Biochemist: The target is the UPF0102 protein SAMN02745129_3518 from Pseudomonadota: MTRARGDWAEQRACDFLQAQGLTPLARNVHCRFGEVDLVMQASNQLVFVEVKYRRSGGFGGASAAVTPAKQQKLRLAAQWYLQQHGWEDRPCRFDVVAMTGEHIDWIENAF

The starting nanobody, numbered sequentially like the target, is: EVQLVESGGGTVQPGGSLRLSCEVSGTIDNIQTMGWDRQAPGKQRELVATILKSGALYYADSVKGRFAISRDKDKNTVYLEMNNLKPEDTAVYYCDVEQKDRETGELTESWGQGTQVTVSS

Computed backbone of the complex, before any changes:
């Protein structure tokens, strides 16, 4: 996926989540050992979002699946983000926004 | 400022073990992560292992199950235990810290001078 295509998917996921009442806090959070596509806020809870995009595929139900290795990298990047902001004590969760063509599947508490 | 002094490098045969140490002194209360990088001749420097302030651990895929990072907060020392060493582990190993400036919030990285690890038959 090219950078322009990835930026498009992340923006569309962000817009979708905003329409659901979430507030964007950060995008493309990177550290040396992982990354988080979107950081959103739902009331008092921080929501770390993995954005997945496919035009089509044989992994329909599995399109929202995040491998254990990716889950660990996302958890580490989230912990790093919390440290930077002094937010270690805030409740958080991990969501997936899986996009297949024009369809959006939002999975709360995906892992 | 921090000062980083690595030690424990050397030459070993394949399958051997080494334990690297890094003593950290100076301004240490703002350290966010501590870890180890390595750089082989002609290659880019790569992250090997990191320990977060929370105690969470990261390992590069090439070293998982063989290397172990730990720290002694009382001595401000981070260790890298390297087991089952392979020729591709040959590199200069650098202790690495990430600090947050309390006044500006800027994140910076500091490295030591490095310690050589050579794995050869």
């Amino acid at each position: 996926m090219t950078r322009a295509r990835g930026d498009w998917a992340e923006q569309r996921a962000c817009d979708f989540l905003q329409a659901q009442g979430l507030t964007p806090l950060a995008r493309n959070v990177h550290c040396r050992f992982g990354e988080v596509d979107l950081v959103m806020q739902a009331s008092n809870q921080l929501v770390f979002v993995e954005v997945k995009y496919r035009r089509s595929g044989g992994f329909g139900g599995a399109s929202a699946a995040v491998t254990p290795a990716k889950q660990q990298k996302l958890r580490l990047a989230a912990q790093w983000y919390l440290q930077q902001h002094g937010w270690e004590d805030r409740p958080c969760r991990f969501d997936v926004v899986a996009m297949t063509g024009e369809h959006i599947d939002w999975i709360e508490n995906a892992f | 400022e921090v000062q980083l002094v690595e030690s424990g490098g050397g030459t070993v045969q394949p399958g051997g073990s080494l334990r690297l140490s890094c003593e950290v002194s100076g301004t240490i209360d703002n350290i966010q992560t501590m870890g180890w990088d390595r750089q082989a001749p002609g290659k880019q420097r790569e992250l090997v292992a990191t320990i977060l302030k929370s105690g969470a651990l990261y390992y590069a895929d090439s070293v998982k199950g063989r290397f172990a990072i730990s720290r002694d907060k009382d001595k401000n020392t981070v260790y890298l235990e390297m087991n089952n060493l392979k020729p591709e582990d040959t590199a200069v190993y650098y202790c690495d810290v990430e600090q947050k400036d309390r006044e500006t919030g800027e994140l910076t990285e500091s490295w030591g001078q490095g310690t050589q690890v050579t794995v050869s038959s």

Structural biologist: All structures and binding effects here come from computation rather than measurement.

Biochemist: What happens with glycine in place of the binder's Ala56 and aspartate in place of its Glu109?

Structural biologist: Ala56 grazes target Leu76 and Gln79, and Glu109 forms a salt bridge with target Arg32. The mutant scores below the start and has no reliable pose. Shorter aspartate may reach Arg32 poorly, but either swap could be responsible.

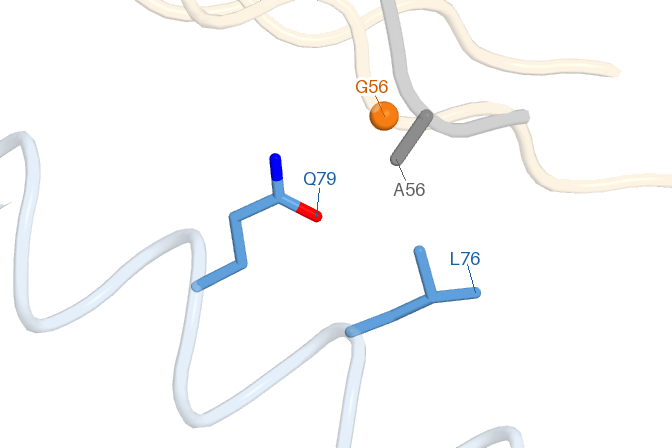
Glycine (new, orange) in place of Ala56 (old, gray), with target Leu76 and Gln79 in blue. Throughout, dashed lines are the polar contacts of just the one model drawn; some don't hold up in repeat predictions, and the text doesn't count them.

Biochemist: And leucine in place of Ser54, with asparagine in place of Asp96?

Structural biologist: Ser54 hydrogen-bonds to target Gln79 and, through backbone, Gln83; Asp96 pairs with target Arg32. Predicted binding is stronger, so this becomes the working design. Leu54 keeps the backbone bond and lies against target Gln79, Gln83 and Glu88, while Asn96 only brushes Arg32. Covering the carbon stems of those polar side chains may outweigh the lost salt bridge, though neither swap is isolated.

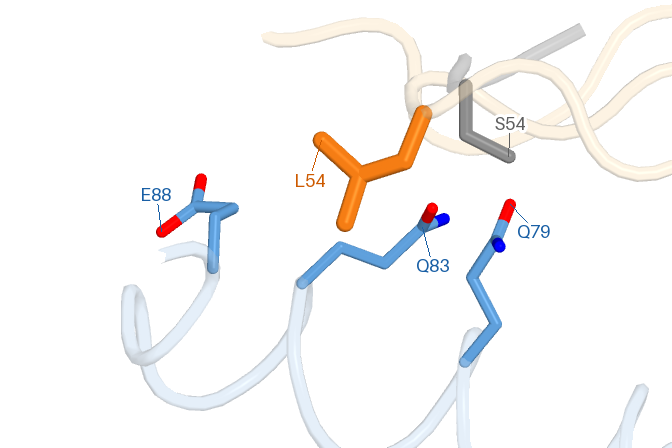
Leucine in place of Ser54, with target Gln79, Gln83 and Glu88.

Biochemist: What about tyrosine in place of Gln32 and threonine in place of Tyr59?

Structural biologist: Gln32 hydrogen-bonds to target Gln83 and Gln84; Tyr59 makes no consistent contact. The calculation strongly disfavors the pair and cannot place it confidently. Disturbing the glutamine network is a plausible cause.

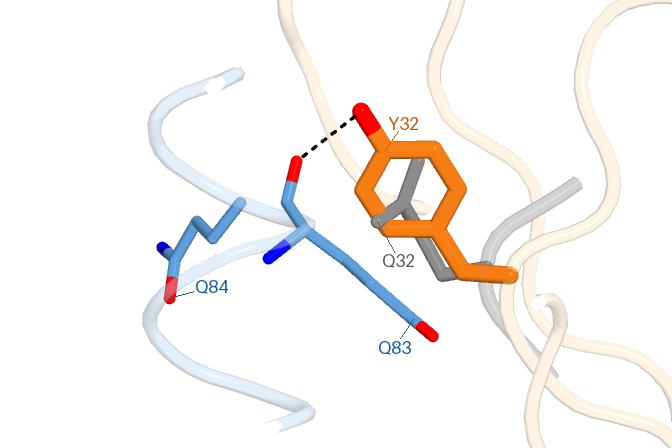
Tyrosine in place of Gln32, with target Gln83 and Gln84.

Biochemist: Serine in place of Leu54, plus leucine in place of Ala56?

Structural biologist: Leu54 covers target Gln79, Gln83 and Glu88; Ala56 touches Gln79 and makes a backbone bond to it. This scores below the working design. Leu56 reaches target Leu76, and binder Lys53 gains a salt bridge to Glu88, but reduced packing at 54 and lost backbone bonds to Gln79 may cost more.

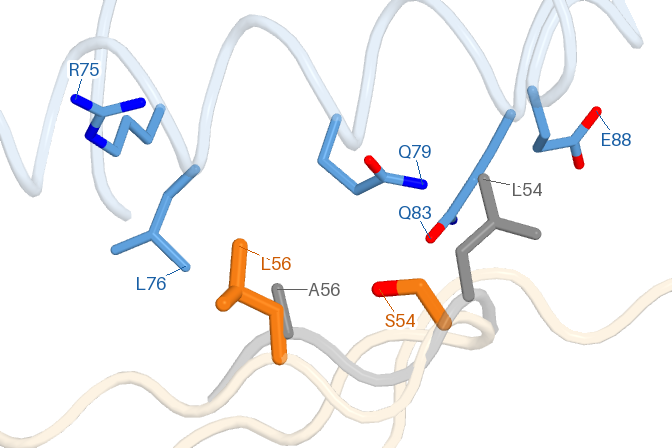
Serine in place of Leu54 and leucine in place of Ala56, with target Leu76, Gln79, Gln83 and Glu88.

Biochemist: How does serine in place of Lys53 fare?

Structural biologist: Lys53 rests against target Gln83 and makes a backbone bond to it. Predicted binding is weaker. Serine still hydrogen-bonds there but loses the packing, suggesting that length matters. Binder Glu109 also loses its salt bridge to target Arg32.

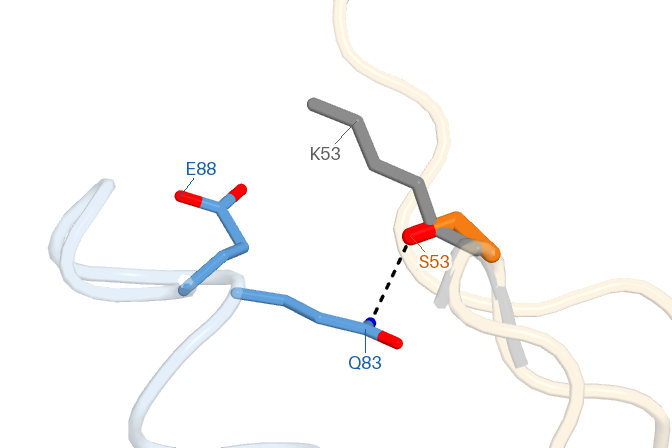
Serine in place of Lys53, with target Gln83 and Glu88.

Biochemist: Phenylalanine in place of Leu52, and isoleucine in place of Leu57?

Structural biologist: Leu52 nestles among target Phe33, Gln79 and Trp80; Leu57 skims target Gln72 and Leu76. The mutant scores far below the working design, without a trustworthy pose. The ring may be too bulky for leucine's niche.

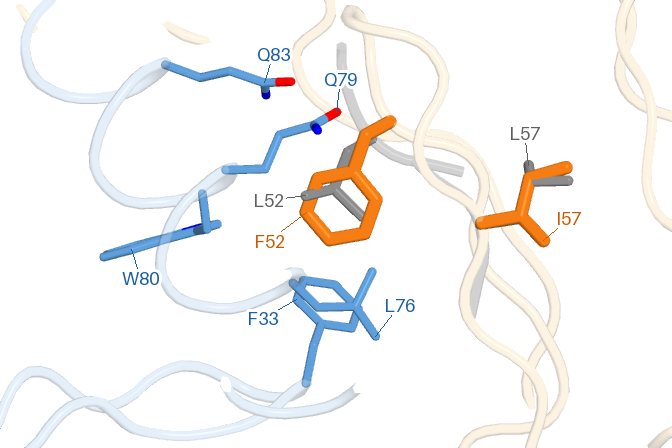
Phenylalanine in place of Leu52 and isoleucine in place of Leu57, with target Phe33, Leu76, Gln79 and Trp80.

Biochemist: And arginine in place of Leu52?

Structural biologist: Leucine occupies that same niche by target Phe33 and Trp80. The swap is predicted to destabilize the complex greatly, and no dependable pose emerges. A long, charged side chain probably fits poorly there and is costly to strip of water.

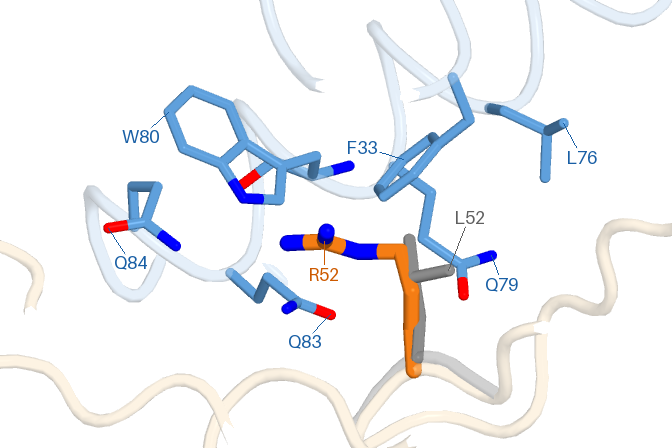
Arginine in place of Leu52, overlaid on the earlier design's pose, with target Phe33, Gln79 and Trp80.

Biochemist: What of arginine in place of Lys53, with isoleucine in place of Leu57?

Structural biologist: Lys53 leans on target Gln83, and Leu57 hardly meets target Gln72 and Leu76. The calculation favors this mutant, and both swaps carry forward. Arg53 adds a hydrogen bond to Gln83's backbone and a salt bridge with target Glu88, while Ile57 stays peripheral. Arginine's broad, charged tip is the likelier contributor, but that is an inference.

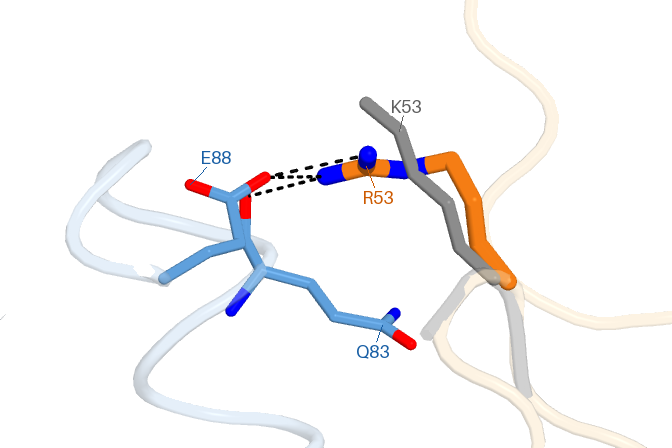
Arginine in place of Lys53, with target Gln83 and Glu88.

Biochemist: Tryptophan in place of both Thr50 and Ala56?

Structural biologist: Thr50 touches target Phe33, and Ala56 has a backbone bond to target Gln79. Predicted binding is much weaker, with the pose uncertain. Either large ring could crowd the interface.

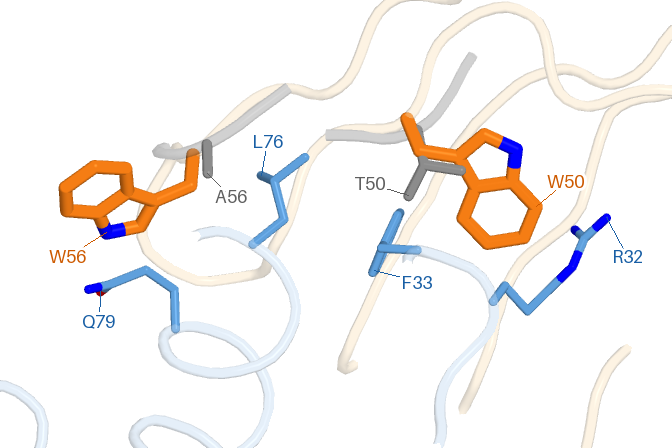
Tryptophan in place of Thr50 and Ala56, with target Arg32, Phe33, Leu76 and Gln79.

Biochemist: How about histidine in place of Tyr58 and glutamate in place of Lys100?

Structural biologist: Tyr58 lies against target Phe33 and Leu76; Lys100 hydrogen-bonds to the backbone of target Gln84. This is heavily disfavored by the calculation and lacks a reliable pose. Histidine offers less hydrophobic surface and glutamate cannot donate lysine's bond, so both may hurt.

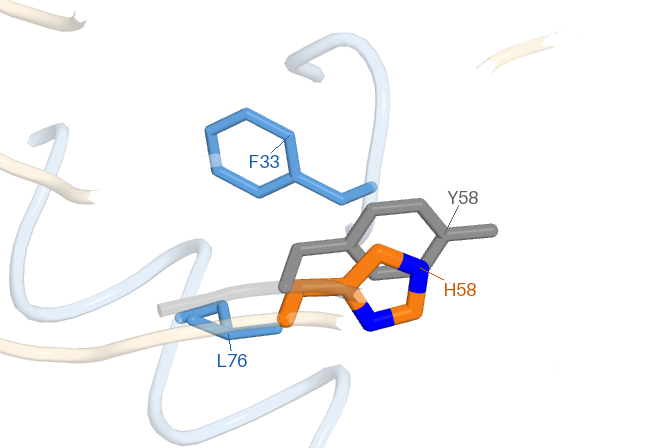
Histidine in place of Tyr58, with target Phe33 and Leu76.

Biochemist: Phenylalanine in place of Leu107, with leucine in place of Glu109?

Structural biologist: Leu107 contacts target Trp80 and Gln84; Glu109 now only grazes target Arg32. The pair scores far below the working design. Phe107 keeps both partners and Leu109 settles against Arg32, but binder Gln32 loses its hold on Gln84. Those changes hardly explain so large a drop.

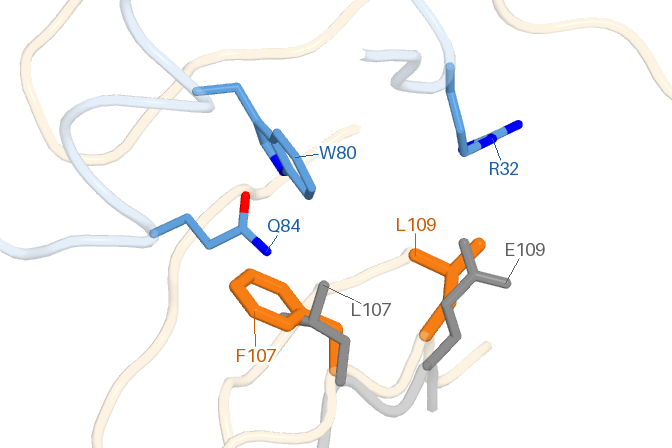
Phenylalanine in place of Leu107 and leucine in place of Glu109, with target Arg32, Trp80 and Gln84.

Biochemist: And leucine in place of Thr50, with arginine in place of Tyr58?

Structural biologist: Both old residues touch target Phe33, and Tyr58 also meets target Leu76. Marked destabilization is predicted, with no clear placement. Extra bulk at 50 or charge at 58 may spoil this hydrophobic patch.

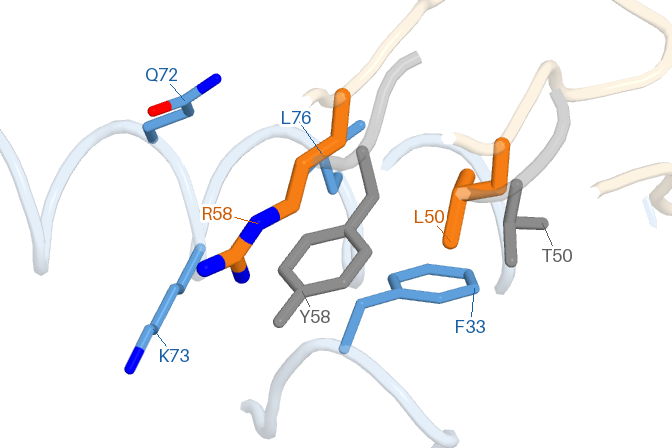
Leucine in place of Thr50 and arginine in place of Tyr58, with target Phe33, Gln72, Lys73 and Leu76.

Biochemist: What does glycine in place of Ala56 do alone?

Structural biologist: Ala56 makes a backbone bond to target Gln79. This mutant scores above the working design and replaces it. Gly56 keeps the bond while binder Gly55 loses its own, so contacts don't explain the gain; perhaps the loop relaxes. Suspicion for the first mutant's result shifts toward Asp109, although the background differs.

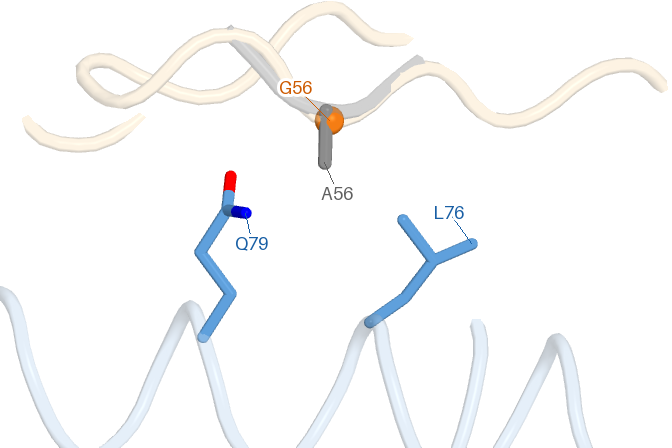
Glycine in place of Ala56, with target Leu76 and Gln79.

Biochemist: Phenylalanine in place of Leu54?

Structural biologist: Leu54 spans target Gln79, Gln83 and Glu88. Predicted binding is far weaker. Phe54 loses the Gln79 packing and the backbone bond to Gln83, suggesting that a rigid ring fits this surface poorly.

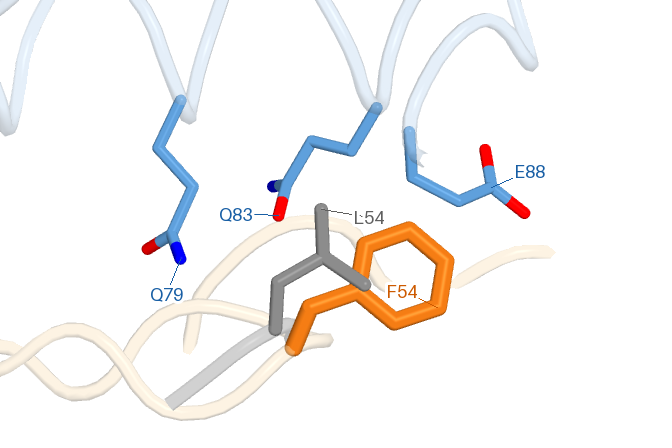
Phenylalanine in place of Leu54, with target Gln79, Gln83 and Glu88.

Biochemist: What about glutamate in place of Gly56?

Structural biologist: Gly56 has just its backbone bond to target Gln79. The calculation strongly disfavors the swap. Glu56 keeps that bond and adds packing, and its neighbors gain backbone bonds, though binder Lys100 stops packing against target Gln84. The contacts leave this unexplained; partly burying a charge might be the cost.

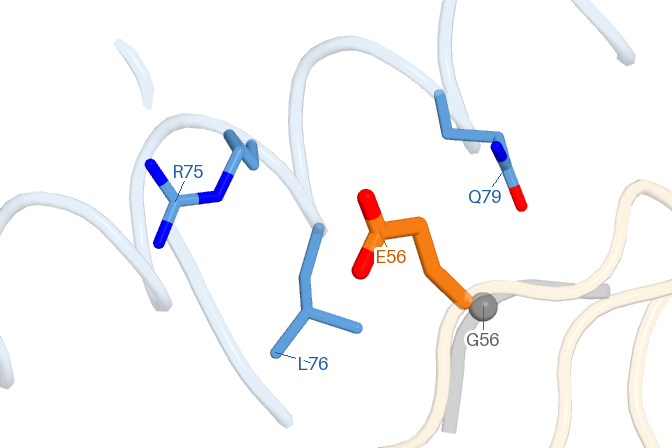
Glutamate in place of Gly56, with target Arg75, Leu76 and Gln79.

Biochemist: Threonine in place of Arg53, and leucine in place of Tyr58?

Structural biologist: Arg53 engages target Gln83 and Glu88; Tyr58 covers target Phe33 and Leu76. The mutant scores far below the working design. Leu58 retains both partners, but Thr53 keeps only the backbone bond to Gln83, and binder Leu47 leaves Phe33. Losing arginine's reach probably contributes.

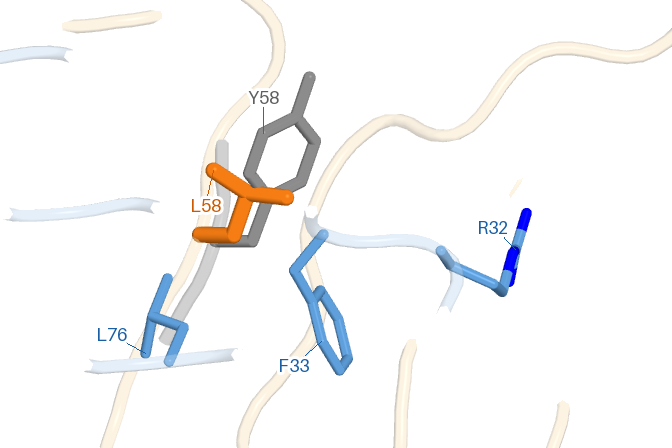
Leucine in place of Tyr58, with target Arg32, Phe33 and Leu76.

Biochemist: And threonine in place of Ile28, with proline in place of Gly56?

Structural biologist: Ile28 has no lasting target contact, while Gly56 bonds to target Gln79. Predicted binding is weaker. Pro56 touches Gln79 without that backbone bond, and binder Arg53 loses its salt bridge to target Glu88. Proline, rigid and lacking an amide hydrogen, may distort the loop.

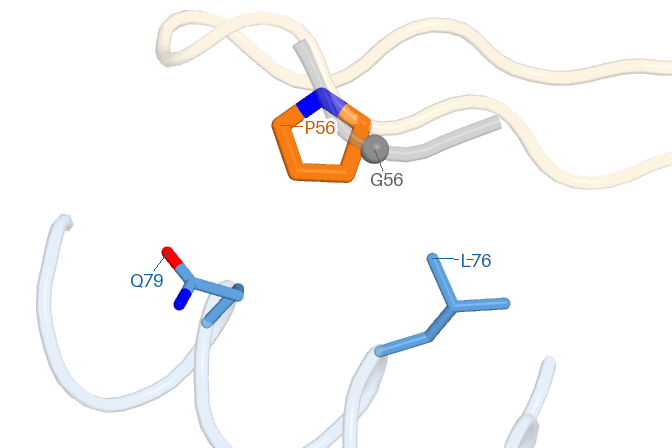
Proline in place of Gly56, with target Leu76 and Gln79.

Biochemist: Proline in place of Gly55, plus serine in place of Ile57?

Structural biologist: Gly55 lightly touches target Gln79, and Ile57 skims target Gln72 and Leu76. The pair is predicted to destabilize the complex severely, leaving the pose unresolved. With so little direct contact at stake, altered loop shape is a reasonable guess.

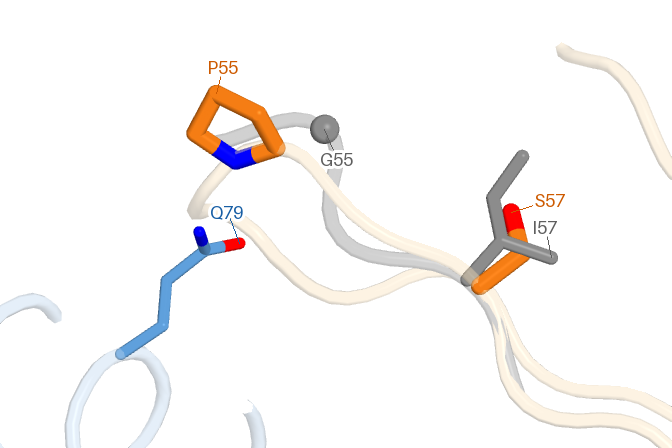
Proline in place of Gly55 and serine in place of Ile57, overlaid on the earlier design's pose, with target Gln79.

Biochemist: How about methionine in place of Leu54 and phenylalanine in place of Leu107?

Structural biologist: Leu54 rests on target Gln79, Gln83 and Glu88, and Leu107 on target Trp80. This scores far below the working design. Met54 adds target Leu82 and Phe107 adds target Gln84, so the contacts offer no explanation. Both mutants containing Phe107 fare badly, but neither isolates it.

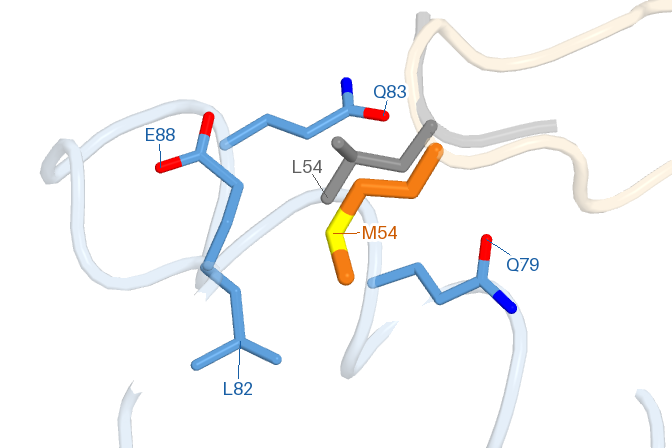
Methionine in place of Leu54, with target Gln79, Leu82, Gln83 and Glu88.

Biochemist: Which design comes out best overall?

Structural biologist: The one carrying Arg53, Leu54, Gly56, Ile57 and Asn96. It scores far above the start, with moderate confidence in its predicted interface. Its sequence is: EVQLVESGGGTVQPGGSLRLSCEVSGTIDNIQTMGWDRQAPGKQRELVATILRLGGIYYADSVKGRFAISRDKDKNTVYLEMNNLKPEDTAVYYCNVEQKDRETGELTESWGQGTQVTVSS

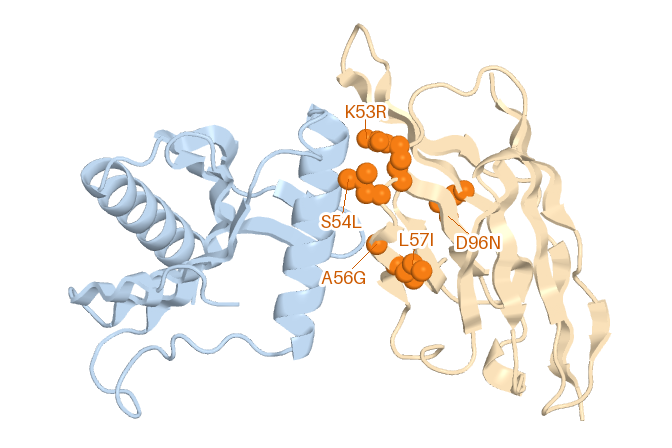
The final complex, with the target pale blue, the binder pale orange and side chains that differ from the start as orange spheres.

Biochemist: So what does this target want from a binder?

Structural biologist: The predictions favor a closely fitted CDR2 loop. Binder Leu52 supplies a medium aliphatic side chain beside target Phe33 and Trp80, while the binder's small Thr50 and aromatic Tyr58 also cover Phe33. Along target Gln79, Gln83 and Glu88, they favor a long, positive arginine at binder position 53, leucine at 54 and glycine at 56, with backbone hydrogen bonds intact.

Around that loop, the binder's polar Gln32 and Lys100 hold target Gln83 and Gln84, binder Glu98 and Leu107 meet target Trp80, and the binder's acidic Asp37 pairs with target Arg32.

Single swaps argue against arginine at 52, serine at 53, phenylalanine at 54 and glutamate at 56. Paired swaps warn, less specifically, against extra bulk at 32, 50, 52, 56 or 107, proline at 55 or 56, and replacing Tyr58. The predictions favor side chains that fit the existing loop, and extra contacts alone do not make a better design.